A phenylalanine in a loop of bacterial glutamate racemase lay against the framework of our starting nanobody. That ring belonged to a site of loops, strands and helices on the enzyme, which makes D-glutamate for the cell wall. Every structure and binding outcome here came from computation, and none was measured in an assay.

The target: MENKPFHTLKVGVFDSGLGGLTVLSELTKVSSGVKFFYLGDTARVPYGIRSDETIIKYSLECTRFLLKFEIDILVIACNTASAKATEVLKKEFPFLKIFEVITPAVEVVSSVAKRSVGIIGTPATVKSNIYLTRLKALNPSLEVFQKPTPLLVPLVEEGITDGKVAFEVLKYYLWEWKEKIDTLLLGCTHYPLLENSIKKLFPHWGIVNSAKPLAQKLKPLLNFGGKNEIRLYFTDKTAFLEDMVKRVSLKGEVKGVEIGNLL

The starting nanobody: EVQLVESGGGLVQAGGSLRLSCAASGSISSDDAVGWYRQAPGKQRVVVASIISGDTTRYSNSVKGRFTISRDNAKNTVYLQMNSLKPEDTAVYYCWLFRGGLRFYWGQGTQVTVSS

Structure prediction before any mutation:
Amino acid sequence: MENKPFHTLKVGVFDSGLGGLTVLSELTKVSSGVKFFYLGDTARVPYGIRSDETIIKYSLECTRFLLKFEIDILVIACNTASAKATEVLKKEFPFLKIFEVITPAVEVVSSVAKRSVGIIGTPATVKSNIYLTRLKALNPSLEVFQKPTPLLVPLVEEGITDGKVAFEVLKYYLWEWKEKIDTLLLGCTHYPLLENSIKKLFPHWGIVNSAKPLAQKLKPLLNFGGKNEIRLYFTDKTAFLEDMVKRVSLKGEVKGVEIGNLL
Amino acid sequence: EVQLVESGGGLVQAGGSLRLSCAASGSISSDDAVGWYRQAPGKQRVVVASIISGDTTRYSNSVKGRFTISRDNAKNTVYLQMNSLKPEDTAVYYCWLFRGGLRFYWGQGTQVTVSS
């Protein structure tokens, strides 16, 4: 084959684990005719307990893996990598368009919240104050509440996203905010899978997930017409990997799933 | 704020060629992504050509081999050379620019009509 035509747009997405599939899902929903390459670094999760230097090293390695596919766009789905590695990645790969999930989510919250926002996330995300600090910088009058919600990750990975158990865990965390907030920010890539249950319990809240804001901002770049193609890569096989892949709604043809020592 | 103005559209017979131009009111840097949409009657806008990173061009399958996108940053202009035009290429063509900070700009469009 001597003809190497310029092909469809290629988007690489990396996450520390399985949760980034929710970001991939939202990207595919606003896209047509795009090739997606997803890497979940499941062998080295969690990133949130590592030093900044280690998070940056891992993020560089994930990006170099995805660059083998000649991606045009990199999406950093991982909140920890978004916070710690984005500027280093932009400096190291100036030819690559690099996007992260935090900034667009903050912008949507600052525009839709009326008076008050609750932020839920992993303990590491809440302790970092990344969302609190950025929201206050954009809207100092906004009342901001934060709460670590660590049970929600395993709840989602076990597939318990609706029904009595999910509702009781959600009430355990969120009931005290029933009359205190008008907007909830889902500060973890797993939490969009709980969004419908949260809406059933608190129908008057606005909900901003960590995935949809970025996808909506990128939508103008992603509509080429035709079917998306999707390839999934994971650095280790984990107990919930296959179930999590089935639970997210990916718009397009999944062309392959590769698991192993890819880095 | 960047304003974009497209020109070069018109009526052409199938098999013919047109060259679209897109003038930007401000500078276009090498870090900006640029491209062209089209919107056919009753259809959604679709990207037909783009330069997202570096000098690498991307095309939809419906136009590859027939259309060529280029840019002249010194003139703040983006071009779309359209060859071997087909009736299916009839649409309003929009130039777009995507800049850091998730800022997206597009123009008013120029009509391309390809008669059979």
């Amino acid at each position: 084959m001597e003809n190497k035509p310029f092909h469809t747009l290629k988007v690489g997405v990396f996450d520390s684990g399985l949760g980034g599939l929710t970001v991939l899902s939202e990207l595919t929903k606003v896209s047509s005719g795009v090739k997606f390459f997803y890497l979940g670094d499941t062998a080295r999760v969690p990133y949130g307990i590592r030093s900044d230097e280690t998070i940056i090293k891992y993020s560089l390695e994930c990006t170099r893996f995805l660059l083998k596919f000649e991606i045009d766009i990199l999406v950093i789905a991982c909140n920890t990598a978004s916070a710690k590695a984005t500027e280093v990645l932009k400096k190291e790969f100036p030819f690559l368009k690099i996007f992260e999930v935090i900034t667009p989510a903050v912008e949507v919250v600052s525009s839709v919240a009326k008076r008050s926002v609750g932020i839920i996330g992993t303990p590491a995300t809440v302790k970092s104050n990344i969302y609190l600090t950025r929201l206050k910088a954009l809207n100092p009058s906004l009342e901001v509440f934060q709460k670590p919600t660590p049970l929600l990750v395993p709840l989602v990975e076990e597939g318990i996203t609706d029904g009595k158990v999910a509702f009781e865990v959600l009430k355990y965390y969120l009931w005290e905010w029933k009359e205190k907030i008008d907007t909830l920010l889902l500060g973890c890539t797993h939490y969009p899978l709980l969004e419908n249950s949260i809406k059933k319990l608190f129908p008057h809240w606005g909900i901003v997930n960590s995935a949809k804001p970025l996808a909506q901002k990128l939508k103008p770049l992603l509509n080429f017409g035709g079917k998306n193609e999707i390839r999934l890569y994971f650095t280790d096989k984990t107990a919930f990997l296959e179930d999590m892949v089935k639970r997210v709604s990916l718009k397009g043809e999944v062309k392959g799933v590769e698991i192993g020592n890819l880095l | 704020e960047v304003q974009l103005v497209e020109s070069g559209g018109g009526l052409v017979q199938a098999g013919g060629s047109l060259r679209l131009s897109c003038a930007a009111s401000g500078s276009i840097s090498s870090d900006d992504a640029v491209g062209w949409y089209r919107q056919a009657p009753g259809k959604q806008r679709v990207v037909v050509a783009s330069i997202i990173s570096g000098d690498t061009t991307r095309y939809s399958n419906s136009v590859k081999g027939r259309f060529t996108i280029s840019r002249d940053n010194a003139k703040n202009t983006v071009y779309l050379q359209m060859n071997s035009l087909k009736p299916e290429d009839t649409a309003v063509y929009y130039c777009w620019l995507f800049r850091g900070g998730l800022r997206f700009y597009w123009g008013q469009g120029t009509q391309v009509t390809v008669s059979s």

Numbering runs sequentially along each chain and follows no antibody scheme. The ring was the target's Phe224, touched by the binder's Val46 and Val47. CDR2 lay on target Leu9 and Asp72, and CDR3 on Phe99 and Leu221. Each design altered the binder and was compared with the incumbent, the best so far.

Binding after p.Thr56Ser + p.Arg58Asn + p.Gly101Leu was predicted to be stronger, and this design became the incumbent. In CDR2, position 58 traded a salt bridge with target Asp72 for a hydrogen bond to His7 and packing on Phe224, while Ser56 picked up a hydrogen bond to Asp72. In CDR3, Leu101 reached target Phe99 and Thr103, where glycine had made no steady contact. No single substitution could take the credit.

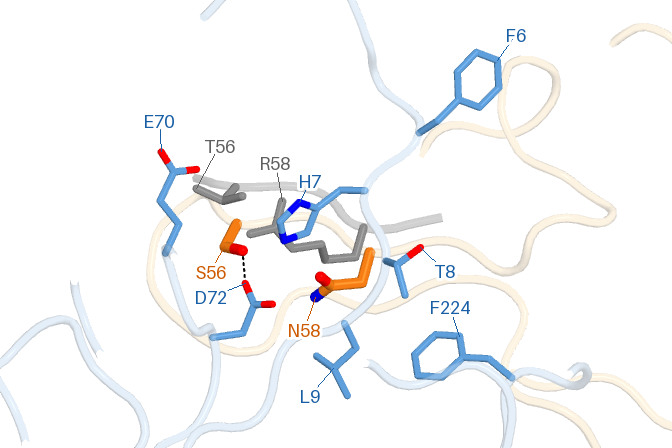
Here p.Arg58Asn and p.Thr56Ser appear near target His7, Asp72 and Phe224, with old side chains gray, new ones orange and target residues blue. Throughout, dashed lines are the polar contacts of just the one model drawn; only those that persist from model to model count as bonds in the text.

For p.Leu101Tyr, computed binding was higher, and we kept it. Tyrosine retained leucine's contacts, added target Pro104, and hydrogen-bonded to both the side chain and backbone of Glu100. A larger ring with a polar tip apparently made fuller use of this surface.

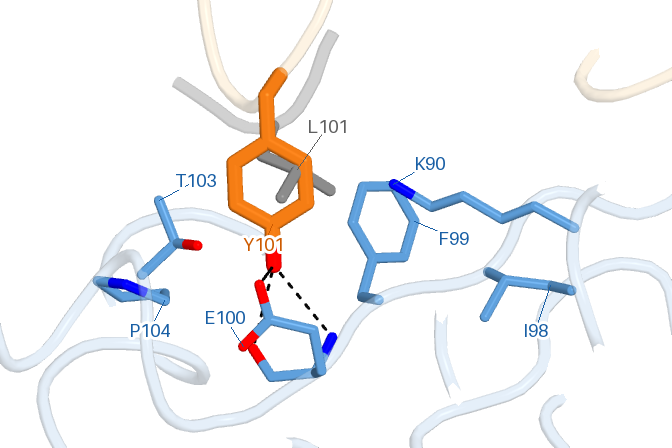
The p.Leu101Tyr substitution beside target Phe99, Glu100, Thr103 and Pro104.

The binder with p.Ala33Asp + p.Gly54Thr was expected to bind far less avidly than the incumbent. In CDR1, Asp33 formed a salt bridge with target Lys97, which alanine had only grazed. Position 54 in CDR2 still just brushed Phe95, and the binder's Tyr101 lost Pro104. These contacts hardly explained so large a drop.

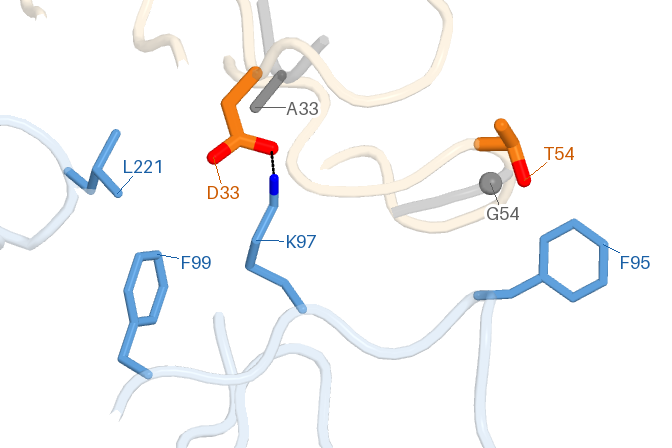
The p.Ala33Asp and p.Gly54Thr substitutions with target Phe95 and Lys97.

The p.Ser53Glu + p.Asn58Trp + p.Trp96Tyr variant performed far worse than the incumbent in prediction, with no reliable placement on the target. Glutamate may have been repelled by target Asp72, or tryptophan may have crowded asparagine's place by His7 and Leu9. CDR3 also gave up the tryptophan that had rested on Leu221.

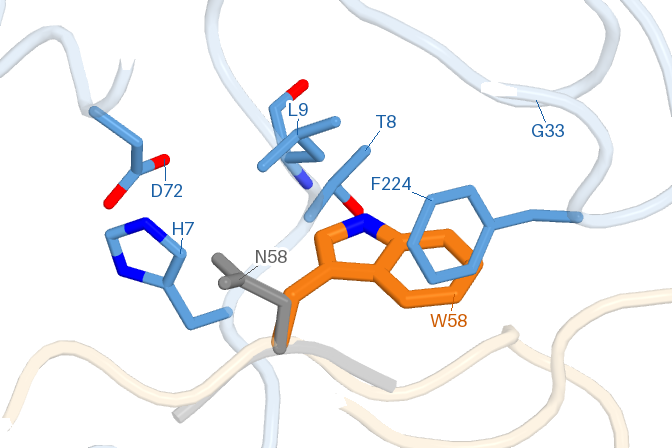
The p.Asn58Trp variant laid onto the earlier design's pose, near target His7, Leu9 and Phe224.

The pair p.Asn58Ser + p.Tyr101Ile was classed as affinity-enhancing by prediction, and took over as incumbent. Ser58 let go of target His7 but stayed on Leu9 and Phe224. Ile101 surrendered the hydrogen bonds to Glu100, kept Phe99, Thr103 and Pro104, and reached Lys217 and Leu218. Those hydrogen bonds thus seemed dispensable, though the two substitutions' shares were unknown.

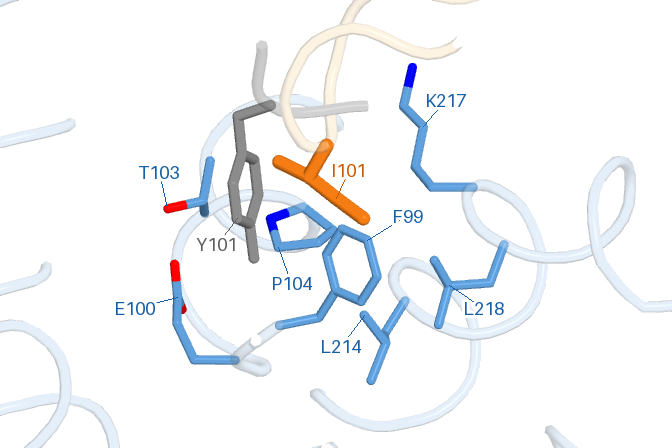
The p.Tyr101Ile substitution among target Phe99, Pro104, Lys217 and Leu218.

After p.Asp55Gly + p.Ser58Asn + p.Phe98Leu, modelled binding was far weaker, and the pose was uncertain. Asp55 in CDR2 had held no steady contact, and asparagine had been tolerated at 58 before. My suspicion fell on the CDR3 ring at 98, which had spanned target Phe99, Leu218 and Leu221, but that was only inference.

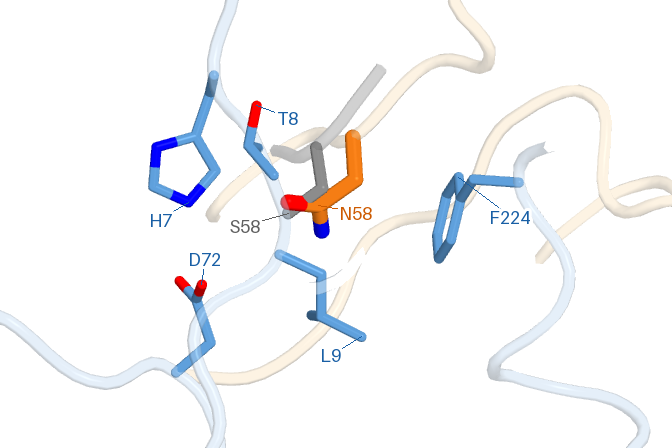
The p.Ser58Asn substitution near target His7, Leu9 and Asp72.

For p.Tyr59Gly, predicted binding was higher, and it was carried forward. This CDR2 tyrosine had packed on target Phe6 and shared a backbone hydrogen bond with His7, whereas glycine scarcely met either. But the binder's Ala49 now touched Phe6, its Asp55 formed a salt bridge with Lys4, and its Ser53 switched its hydrogen bond from the backbone of Phe95 to that of Asp72. Removing the ring probably let the target's N-terminal loop settle against the framework.

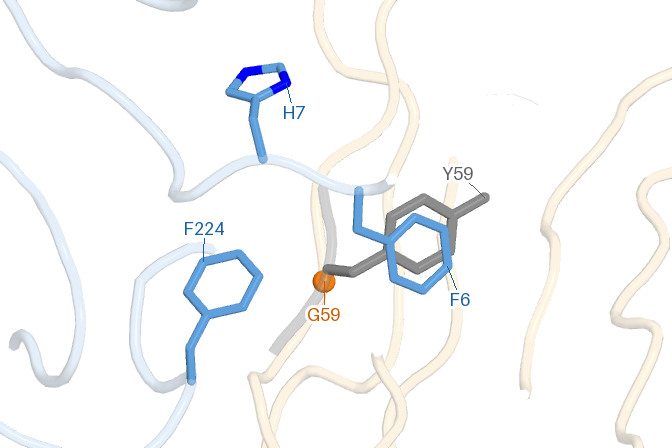
The p.Tyr59Gly substitution beside target Phe6, His7 and Phe224.

With p.Ser58Asp, the binder was expected to bind far less avidly than the incumbent. Aspartate gained a hydrogen bond to target His7, but lost Phe224 and sat close to Asp72. Repulsion between the two carboxylates was the likely cost.

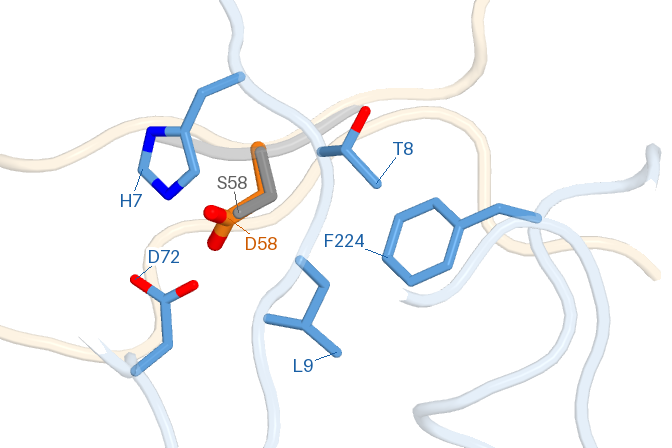
The p.Ser58Asp substitution with target His7, Leu9 and Asp72.

The p.Ala33Asp + p.Ser58Asn + p.Ile101Leu variant fared worse than the incumbent in the model. Asp33 again paired with target Lys97, and Asn58 regained His7. Leu101, however, lost isoleucine's packing from Phe99 to Pro104, and the binder's Ile52 left Leu9 and Ile73. The new polar contacts apparently did not repay the lost packing.

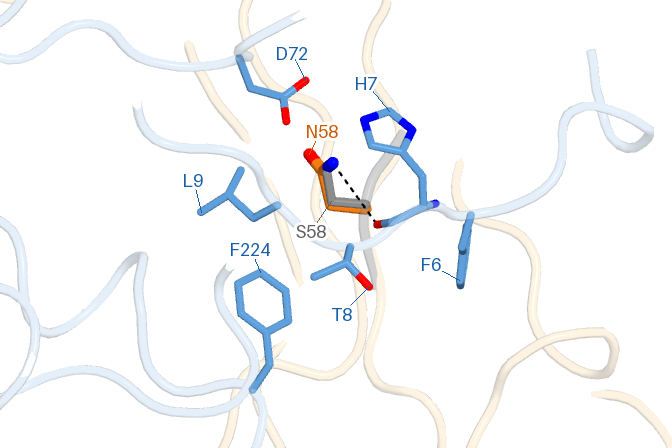
The p.Ser58Asn substitution among target His7, Leu9 and Phe224.

The combination p.Ser53Pro + p.Ser58Asp + p.Phe98Tyr was predicted to be strongly affinity-reducing, and yielded no trustworthy pose. Proline could not donate serine's hydrogen bond to the backbone of target Asp72, and tyrosine brought a hydroxyl to a largely hydrophobic patch. Asp58 had already been costly alone, so the other two could not be judged.

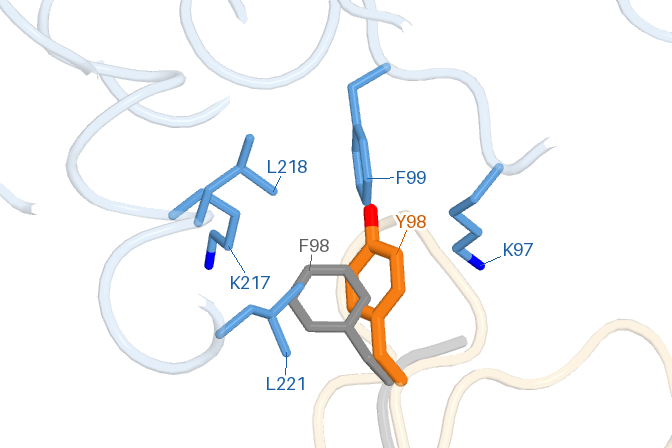
The p.Phe98Tyr variant laid onto the earlier design's pose, near target Phe99, Lys217 and Leu221.

Binding after p.Ile52Met + p.Gly100Trp was computed to be weaker. In CDR2, methionine kept target Leu9, Asp72 and Ile73 and added Leu221. In CDR3, tryptophan reached Lys90 but lost glycine's backbone hydrogen bond to Lys97, and neighboring Ile101 came off Phe99 and Glu100. The bulk may have displaced the loop, although methionine could have contributed.

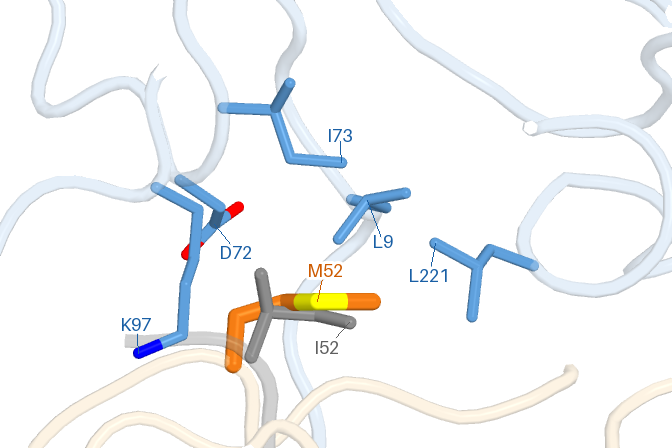
The p.Ile52Met substitution among target Leu9, Ile73, Lys97 and Leu221.

For p.Ile52Tyr, predicted binding was lower. The ring held target Leu9, Ile73 and Lys97 but lost Asp72, as did the binder's Ser53 next door. That serine's hydrogen bond had vanished with methionine too, suggesting that compact, branched isoleucine seated CDR2 better.

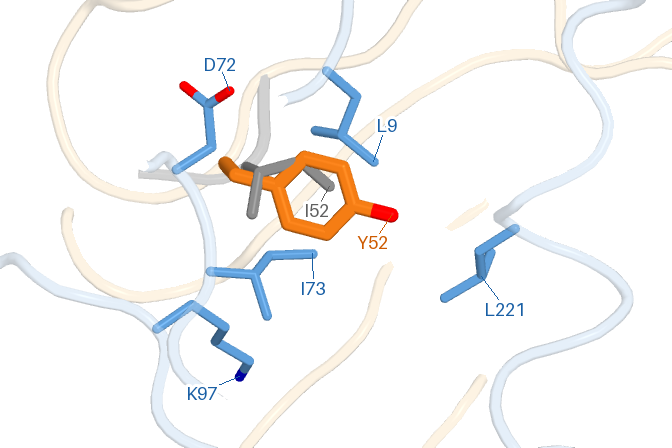
The p.Ile52Tyr substitution near target Leu9, Asp72 and Ile73.

The binder carrying p.Gly54Thr + p.Gly59Tyr + p.Phe104Gln was predicted to bind far less avidly than the incumbent. Thr54 only skimmed target Phe95. Tyr59 recovered its backbone bond to His7, but the binder's Ala49 lost Phe6, reversing the earlier gain. In CDR3, Gln104 exchanged packing on Pro220 for a hydrogen bond to the backbone of Lys217. Either of those trades could have hurt.

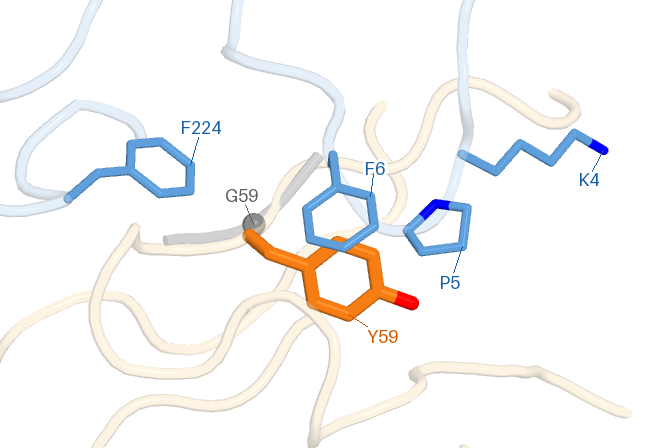
The p.Gly59Tyr substitution beside target Pro5 and Phe6.

Alone, p.Gly54Thr performed on par with the incumbent in prediction and was not adopted. Threonine made no steady contact, and the binder's Ser53 and Asp55 lost their bonds to target Asp72 and Lys4 without evident cost. Threonine was therefore unlikely to explain the earlier large drops by itself.

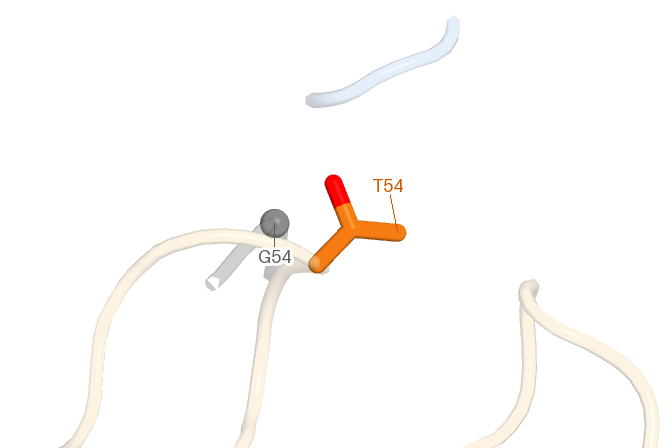
The p.Gly54Thr substitution, with no target residue close enough to draw.

The p.Phe104Leu substitution was computed to be affinity-neutral, and the incumbent stayed. Leucine rested on target Pro220 just as phenylalanine had, so that contact apparently did not need a ring.

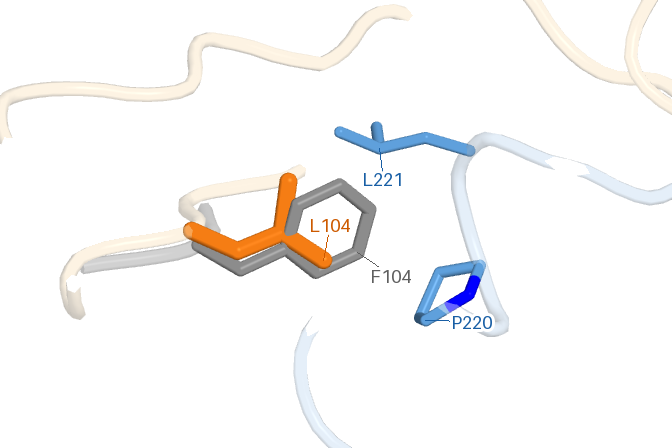
The p.Phe104Leu substitution next to target Pro220 and Leu221.

The best design overall thus carried p.Thr56Ser + p.Arg58Ser + p.Tyr59Gly + p.Gly101Ile. It was predicted to bind far better than the start, with a confidently modelled interface.

Its sequence: EVQLVESGGGLVQAGGSLRLSCAASGSISSDDAVGWYRQAPGKQRVVVASIISGDSTSGSNSVKGRFTISRDNAKNTVYLQMNSLKPEDTAVYYCWLFRGILRFYWGQGTQVTVSS

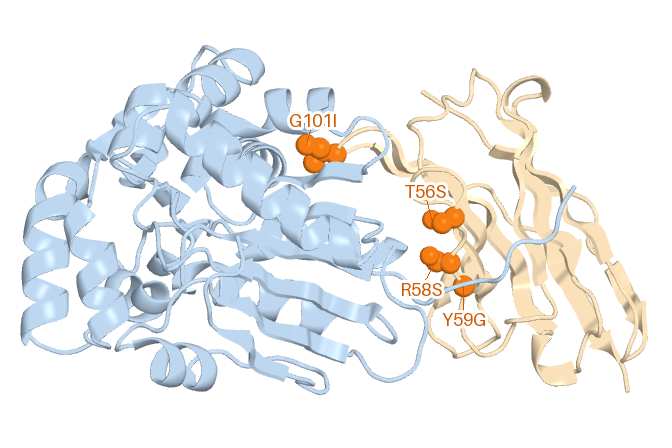
The final complex, target pale blue and binder pale orange, with side chains that differ from the start as orange spheres.

So what did this target want? The predictions favored glycine at binder position 59, leaving target Phe6 against the framework's Ala49, Val63, Phe67 and Ile69. They favored a small, uncharged residue at 58 over Leu9 and Phe224, and isoleucine at 52, with serines at 53 and 56 bonding to Asp72. In CDR3 they favored a substantial, well-packed side chain at 101, isoleucine or tyrosine, and either phenylalanine or leucine at 104. Trp96, Phe98 and Gly100 also held the interface, though none was tested alone.

The clearest things to avoid were an acid at 58 and tyrosine at 52 or 59. Aspartate at 33 appeared only in losing designs, despite its salt bridge. On this surface, the predictions generally favored a close fit over added polar contacts.